User: How does this minibinder sit on its target, a DUF1795 domain-containing protein from Chlamydiia?

Target: MKIVKIVAIAMTSCTLALTMNACKSESKNEKAAPENASNDAVIKNGKVQYSFKADGRKWKVINDDTQEQMKMTQYILEDEQPETVTELFTVTELTDVNITPAEYFSQFITELQKRYTNAKVESKIISQQTNSLLGEWWINGTSPDNTQHEWIRIIKKGNDIAILRYSTMHADKLEQTRKTWESILNDAKLQ

Starting design: DEEEEEEELEEELDDLMDELQALQEYFRRNNRHKNPEKRKKYMKQRYKFWRVLEKLLVVRLKRRQ

Computed backbone of the complex, before any changes:
Amino acid sequence: MKIVKIVAIAMTSCTLALTMNACKSESKNEKAAPENASNDAVIKNGKVQYSFKADGRKWKVINDDTQEQMKMTQYILEDEQPETVTELFTVTELTDVNITPAEYFSQFITELQKRYTNAKVESKIISQQTNSLLGEWWINGTSPDNTQHEWIRIIKKGNDIAILRYSTMHADKLEQTRKTWESILNDAKLQ
Amino acid sequence: DEEEEEEELEEELDDLMDELQALQEYFRRNNRHKNPEKRKKYMKQRYKFWRVLEKLLVVRLKRRQ
């Protein structure tokens, strides 16, 4: 029996300054405050790369889970909270799956249509290549609470798949949103 | 056992969708800003819905190879 303990200890974080010898080699790179170029930075999340530069707003992680074959990271706008969220960005890396982007998109839409019994899920493929698909889907709601529009990019490389999804409840800005998020999604890479 | 895993994931996904739709109906009838705890639960269960959906697709791929 092996002891594999995940010890989440927040209260002991300040105890390890035990090097009391004279002249310690403390190689500390001072942590600089994040620079304004953070919106220009390419984010590397596992093998998936993307950037919020074209959006111009700051995004924060609210969920980041890793399991054997799936790593999923979800972002909201920095000035929003879970109870006020109107826009979501979700990045998933799937490892050791052999499915084409078109098959993934078709099954993804089918499962949504099967489960949204009170609304019609509509979809469109915007562009498609052998190893990449950019699509969108939406629910035509009669109110903002029933409105959801999403752009989804699916990238295949070898036996790995990246899925990047941007969702919004804002139906009134879809043309500008389309320009921005199709650009962000098309610039994303799976290395 | 992958058939059993797929069935469990489908059932979980159906339960999550039922819960999400019930919360959406609640927000339609009530001001969502007046119940931040239900909004937080909605976001938590929505995230879980997407995780379960994507896992279901992976399991189906394995069964069909």
């Amino acid at each position: 029996m092996k002891i594999v303990k995940i010890v989440a200890i927040a209260m002991t974080s300040c105890t390890l300054a035990l090097t009391m010898n004279a002249c310690k080699s403390e190689s500390k790179n001072e942590k600089a405050a994040p620079e304004n170029a953070s919106n220009d930075a390419v984010i590397k999340n596992g093998k998936v790369q993307y950037s919020f530069k074209a959006d111009g707003r700051k995004w924060k992680v609210i969920n980041d889970d890793t399991q054997e074959q799936m790593k999923m990271t979800q972002y909201i706008l920095e000035d929003e909270q879970p109870e006020t969220v109107t826009e979501l960005f979700t990045v998933t890396e799937l490892t050791d799956v052999n499915i084409t982007p078109a098959e993934y998109f078709s099954q993804f839409i089918t499962e949504l249509q099967k489960r949204y019994t009170n609304a019609k899920v509509e979809s469109k493929i915007i562009s498609q290549q052998t190893n990449s698909l950019l699509g969108e889907w939406w629910i035509n709601g009669t109110s903002p609470d029933n409105t959801q529009h999403e752009w989804i990019r699916i990238i295949k490389k070898g036996n790995d798949i990246a899925i990047l999804r941007y969702s919004t409840m804002h139906a009134d800005k879809l043309e500008q949103t389309r320009k921005t998020w199709e650009s962000i999604l098309n610039d994303a890479k799976l290395q | 056992d992958e058939e059993e895993e797929e069935e469990e994931l489908e059932e979980e996904l159906d339960d999550l969708m039922d819960e999400l739709q019930a919360l959406q109906e609640y927000f339609r009838r009530n001001n969502r800003h007046k119940n931040p705890e239900k909004r937080k639960k909605y976001m938590k269960q929505r995230y879980k819905f997407w995780r379960v959906l994507e896992k279901l697709l992976v399991v189906r791929l394995k069964r069909r190879q």

Advisor: The binder's second helix lies across the target's strands and against its helix around F108, while the binder's first helix meets target R115. All structures and binding outcomes here are computed predictions, so experiments might disagree.

User: Binder L13 rests against target R115, and binder R28 grazes target D145. Estimate whether L13N with R28S improves, impairs or maintains binding.

Advisor: Likely impairs. Neither new residue holds a contact, and binder D14 and M17 also let go of target R115. Loosening the first helix may be the cost. The starting design remains the incumbent, the best so far.

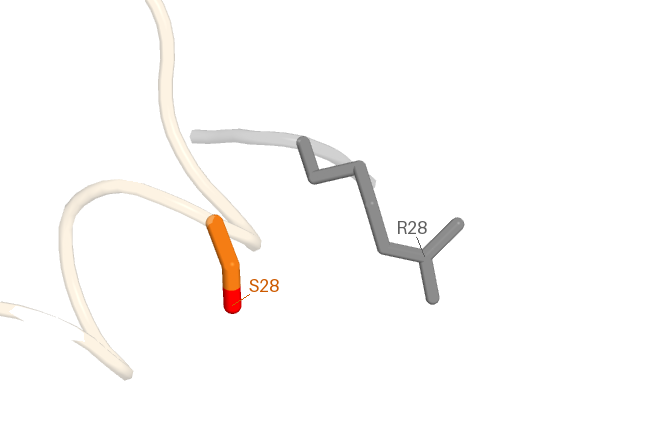
R28S, with no target residue near enough to draw; close-ups show old side chains gray, new ones orange and target residues blue. Throughout, dashed lines are the polar contacts of just the one model drawn; some don't hold up in repeat predictions, and the text doesn't count them.

User: Binder R51 forms a salt bridge with target D65, and binder L57 lies against target Y104, Q107 and F108. After R51N with L57D, does binding go down?

Advisor: Yes, predicted binding drops sharply. The new residues hydrogen-bond to target Q74 and Y104 respectively, which probably cannot repay losing a salt bridge and putting charge in an aromatic patch.

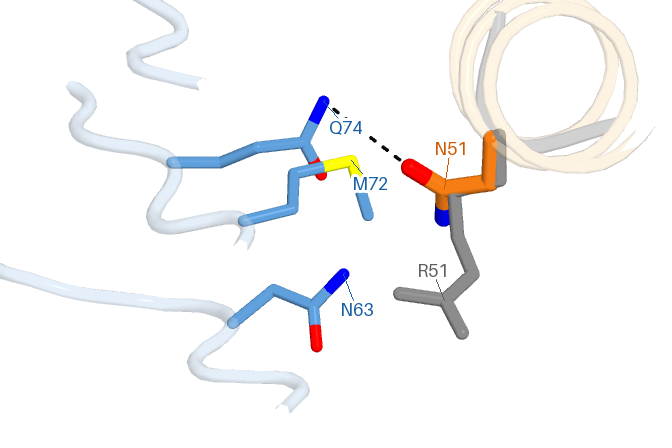
R51N beside target N63, M72 and Q74.

User: Binder A22 has no steady partner, and binder R46 touches target L88. Say whether A22E with R46Y hurts or helps.

Advisor: It is predicted to help, and both swaps carry forward. Binder Y46 keeps target L88 and hydrogen-bonds to target Q148, while binder E22 stays free. A ring with a polar tip may suit this spot, though neither swap is tried alone.

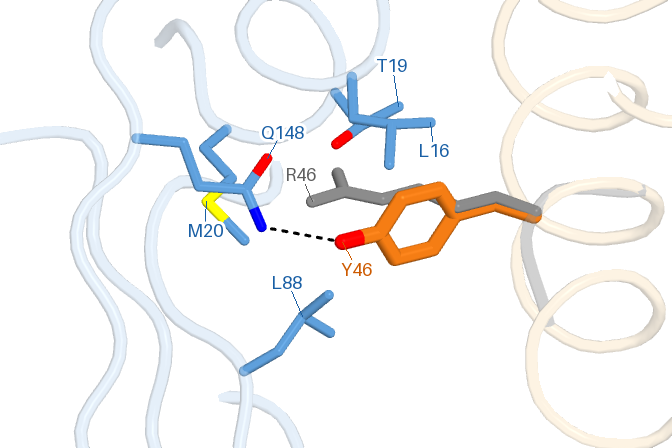
R46Y near target L88 and Q148.

User: Binder M43 touches target P82 and V85, and binder R60 pairs with target E111. True or false: M43F with R60I would outperform the incumbent.

Advisor: False, a tie is predicted, and ties leave the incumbent in place. Binder F43 meets target E83, V85 and M169, while binder I60 trades the salt bridge for packing. Gains and losses may cancel.

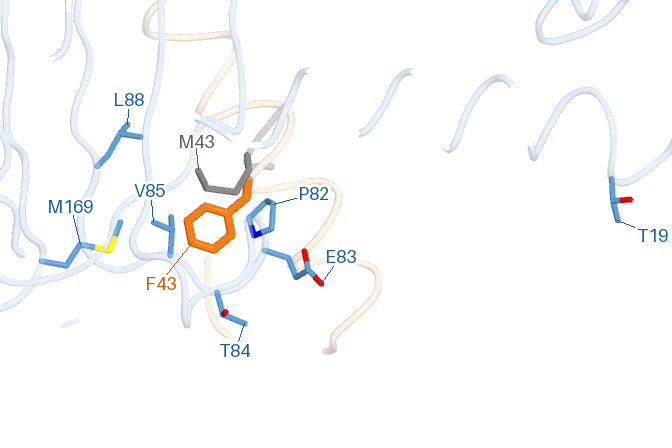
M43F near target E83, V85 and M169.

User: Binder Y47 hydrogen-bonds to target D65 and M72, and binder E54 to target T92 and Y104. What is your estimate for Y47I with E54K?

Advisor: It likely impairs binding greatly. Binder I47 hardly reaches the target, and binder K54 keeps target T92 but loses Y104. Removing the ring and placing positive charge near target R165 could both contribute.

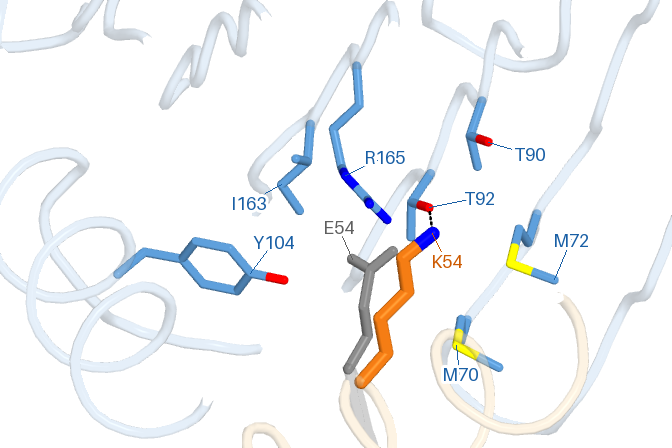
E54K near target T92, Y104 and R165.

User: Binder E7 and Y42 lack steady contacts, while binder K62 touches target V97 and bonds to the D96 backbone. Does binding fall after E7H, Y42K and K62V?

Advisor: Yes, it is expected to fall. The first two positions stay unengaged, and binder V62 only brushes target I99. Valine may be too short to hold that loop.

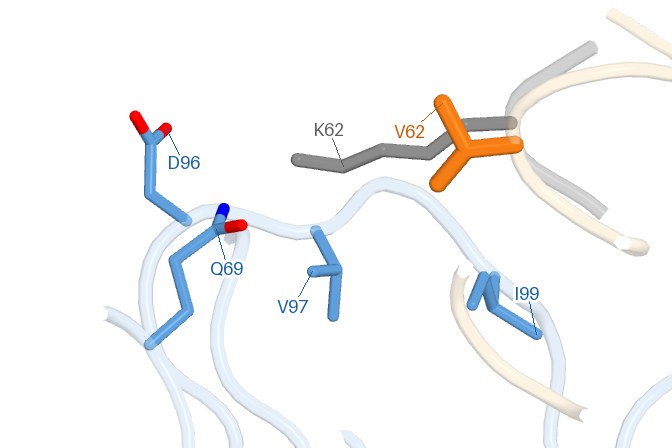
K62V near target D96, V97 and I99.

User: Binder L57 contacts target Y104, Q107 and F108. Does L57V alone hurt or help?

Advisor: It helps predicted binding and joins the incumbent. Valine keeps those partners and adds target E111, while binder E10 gains a salt bridge with target R115. Given the aspartate trial, a compact nonpolar residue plausibly seats the helix better.

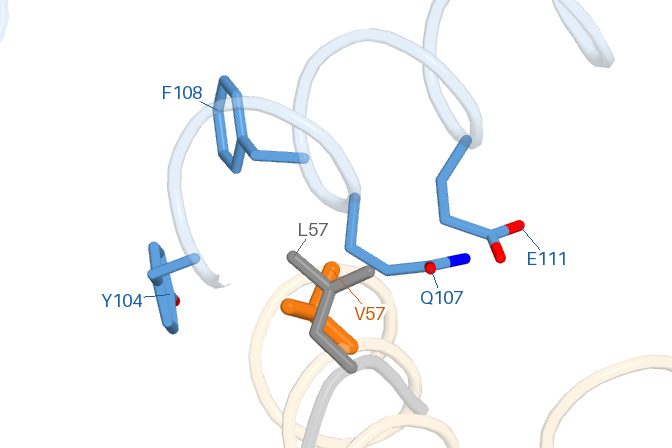
L57V among target Y104, Q107, F108 and E111.

User: Binder K40 touches target E83, and binder M43 now meets target P82 and E83. True or false: K40R with M43F would beat the incumbent.

Advisor: False, they are expected to tie. Binder R40 holds no contact, and binder F43 meets target M20 and P82, apparently exchanging one modest patch for another.

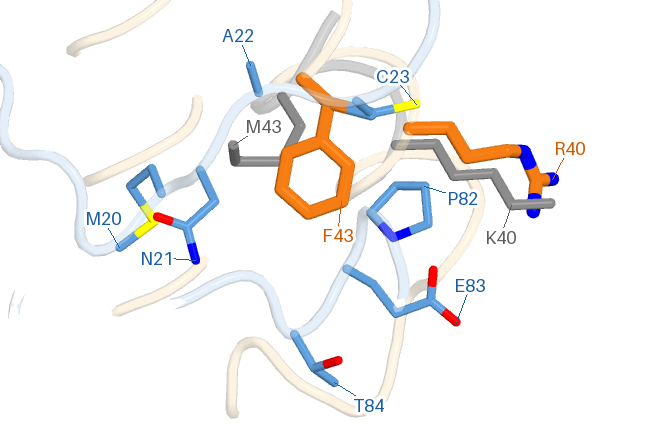
M43F and K40R near target M20, P82 and E83.

User: Binder E25 touches target I9, and binder F49 leans on target L16 and R115. Estimate the effect of E25M with F49N.

Advisor: It likely impairs binding. Neither replacement keeps a steady contact. Lost aromatic packing is a plausible cause, though the swaps cannot be separated.

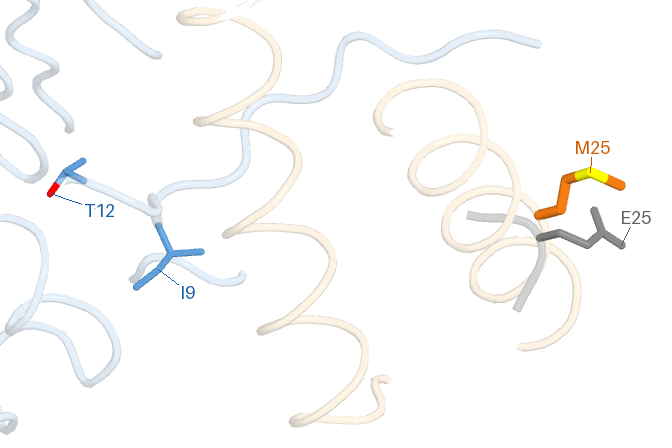
E25M near target I9 and T12.

User: Binder M17 rests on target L16 and R115. Does binding go down after M17P?

Advisor: Yes, steeply in the prediction. Proline only grazes target R115. It also lacks the backbone hydrogen that a helix needs, so it probably distorts the binder's first helix.

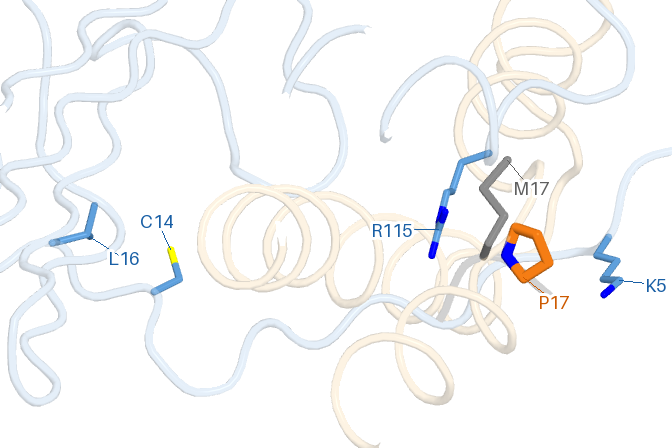
M17P near target L16 and R115.

User: Binder Y46 bonds to target Q148, binder Y47 to the backbone of target P82, and binder E54 to target T92, Y104 and R165. Do Y46G, Y47F and E54V together hurt or help?

Advisor: Neither, as modelled. Glycine touches nothing, but binder F47 lies against target N63, D65, M72 and Q74, and binder V54 against target M70, M72 and L94. Nonpolar packing may offset the lost polar bonds.

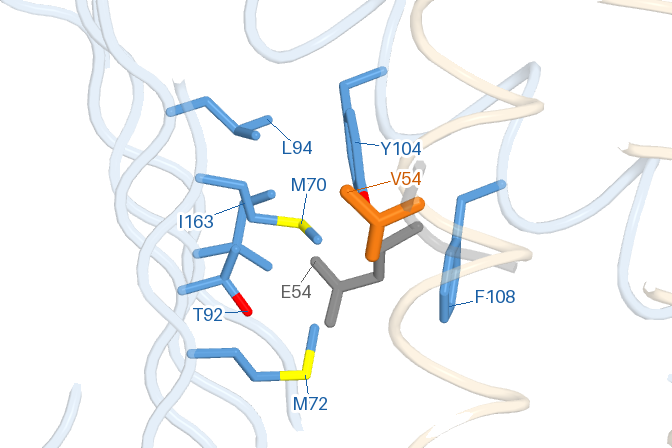
E54V near target M70, M72 and L94.

User: Binder R28 hydrogen-bonds to target T12, and binder Y46 touches target L16, A17 and L18 besides Q148. True or false: R28Y with Y46N would outperform the incumbent.

Advisor: False, the prediction is a tie. Binder Y28 is unengaged, and binder N46 bonds to the backbone of target I9. The contacts do not explain why losing the packing costs so little.

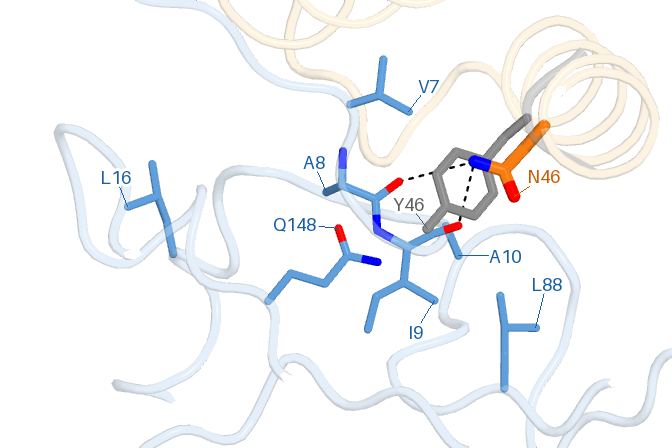
Y46N near target I9, L16 and Q148.

User: Binder E54 pairs with target R165, binder K55 touches target M70, and binder L61 meets target I99, E103 and Q107. Estimate the effect of E54I, K55N and L61N.

Advisor: They likely impair binding. Binder I54 packs without the salt bridge, N55 makes only glancing contact, and N61 keeps target I99 and bonds to the target's N98 backbone. Since valine at 54 appears in a tie, the asparagines may share the blame.

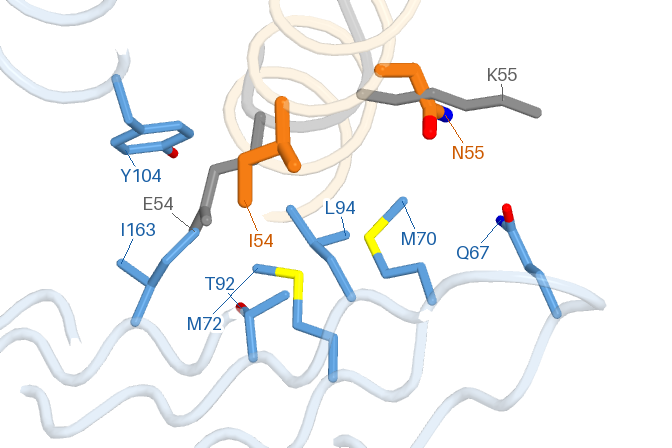
E54I and K55N near target M70, T92 and L94.

User: Binder E10 pairs with target R115, and binder E25 touches target I9. Does binding drop after E10F with E25D?

Advisor: No, predicted binding stays level. Binder D25 loses contact, while binder F10 lies against target R115. A ring against arginine may stand in for the salt bridge.

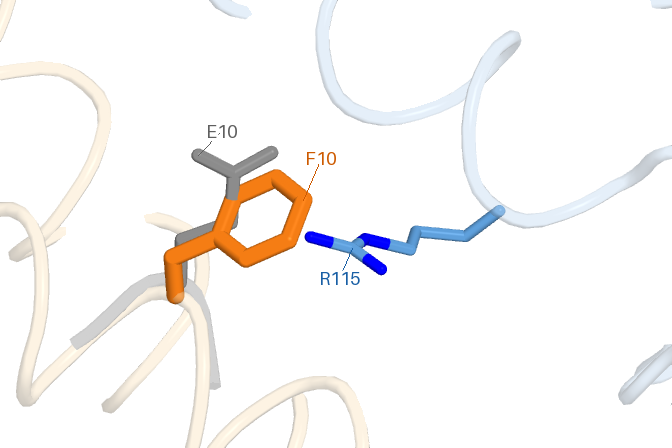
E10F beside target R115.

User: Binder M43 touches target P82 and E83, binder W50 sits among target F108, L112, W137 and R165, and binder K55 meets target M70. Do M43F, W50Q and K55M hurt or help?

Advisor: They are predicted to help, and all carry forward. Binder F43 nestles among target I62, I76, P82, V85 and L88, binder Q50 bonds to target Q74, and binder M55 keeps target M70. Earlier trials containing M43F only tie, so perhaps the accompanying swaps let the ring reach this hydrophobic pocket.

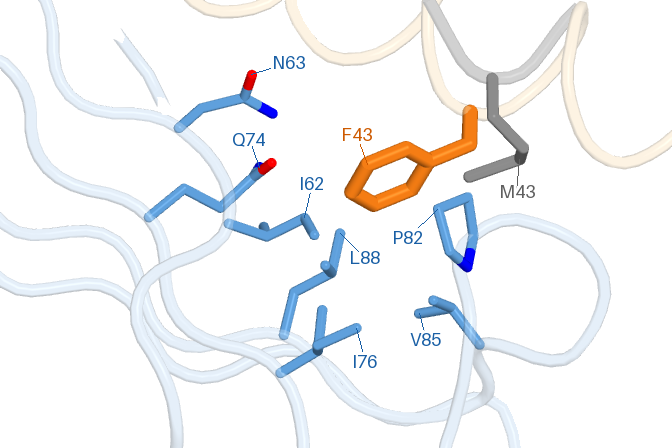
M43F among target I62, I76, P82, V85 and L88.

User: Binder E8 has no steady partner, and binder Q50 bonds to target Q74. True or false: E8N with Q50Y would beat the incumbent.

Advisor: False, they tie in the prediction. Binder N8 stays free, while binder Y50 regains tryptophan's old partners and bonds to target Q148. Position 50 seems to accept either aromatic packing or a polar bond.

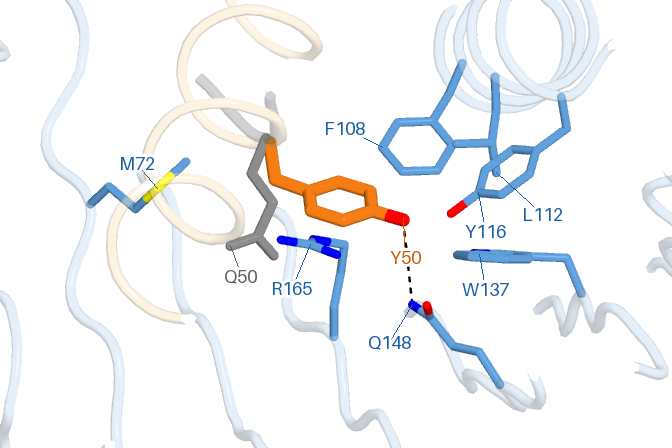
Q50Y near target F108, W137 and Q148.

User: Binder L13 touches target R115, binder E54 contacts target M72, T92 and R165, and binder R64 bonds to target Q107. Estimate the effect of L13I, E54D and R64M.

Advisor: They likely impair binding greatly. Binder I13 keeps its partner, binder D54 keeps the salt bridge but trades target M72 for a bond to Y104, and binder M64 only skims target Q107. Shorter reach at 54 and the lost bond at 64 may matter, but hardly explain so large a drop.

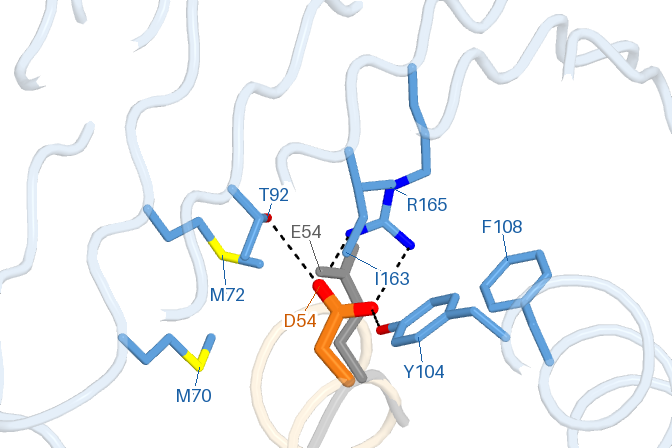
E54D near target M72, T92, Y104 and R165.

User: Which design is best overall, and what does this target want?

Advisor: The best carries A22E, M43F, R46Y, W50Q, K55M and L57V. It is predicted to bind far better than the start, with a confidently modelled interface.

Final design: DEEEEEEELEEELDDLMDELQELQEYFRRNNRHKNPEKRKKYFKQYYKFQRVLEMLVVVRLKRRQ

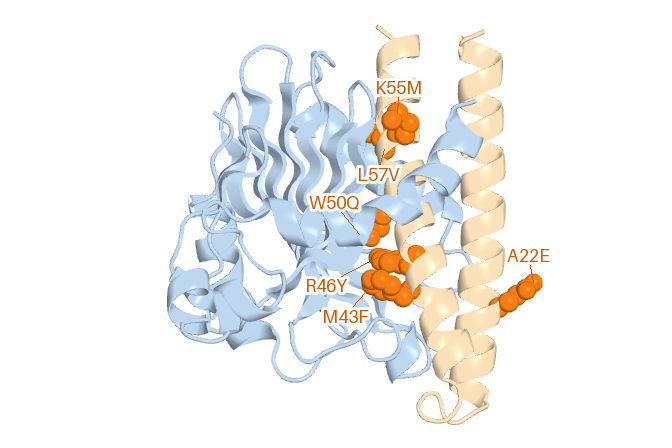
The final complex, with the target pale blue, the binder pale orange and side chains that differ from the start as orange spheres.

The predictions favor a binder whose second helix carries the interface: phenylalanine at 43 in the hydrophobic pocket, an aromatic ring at 47, compact valine at 57 and nonpolar residues at 53, 58 and 61. Binder F43 gains only in the company of Q50 and M55, although tyrosine then serves equally at 50. Binder Y46 and E54 supply polar bonds to target Q148, T92 and R165, yet both are replaceable in some combinations. On the first helix, acidic E10 and D14 and nonpolar L13 and M17 surround target R115.

The predictions argue most directly against proline at binder position 17. From combined swaps, they also caution against aspartate at 57, lysine or aspartate at 54, losing the ring at 47 or 49, and shortening the residues at 61, 62 and 64.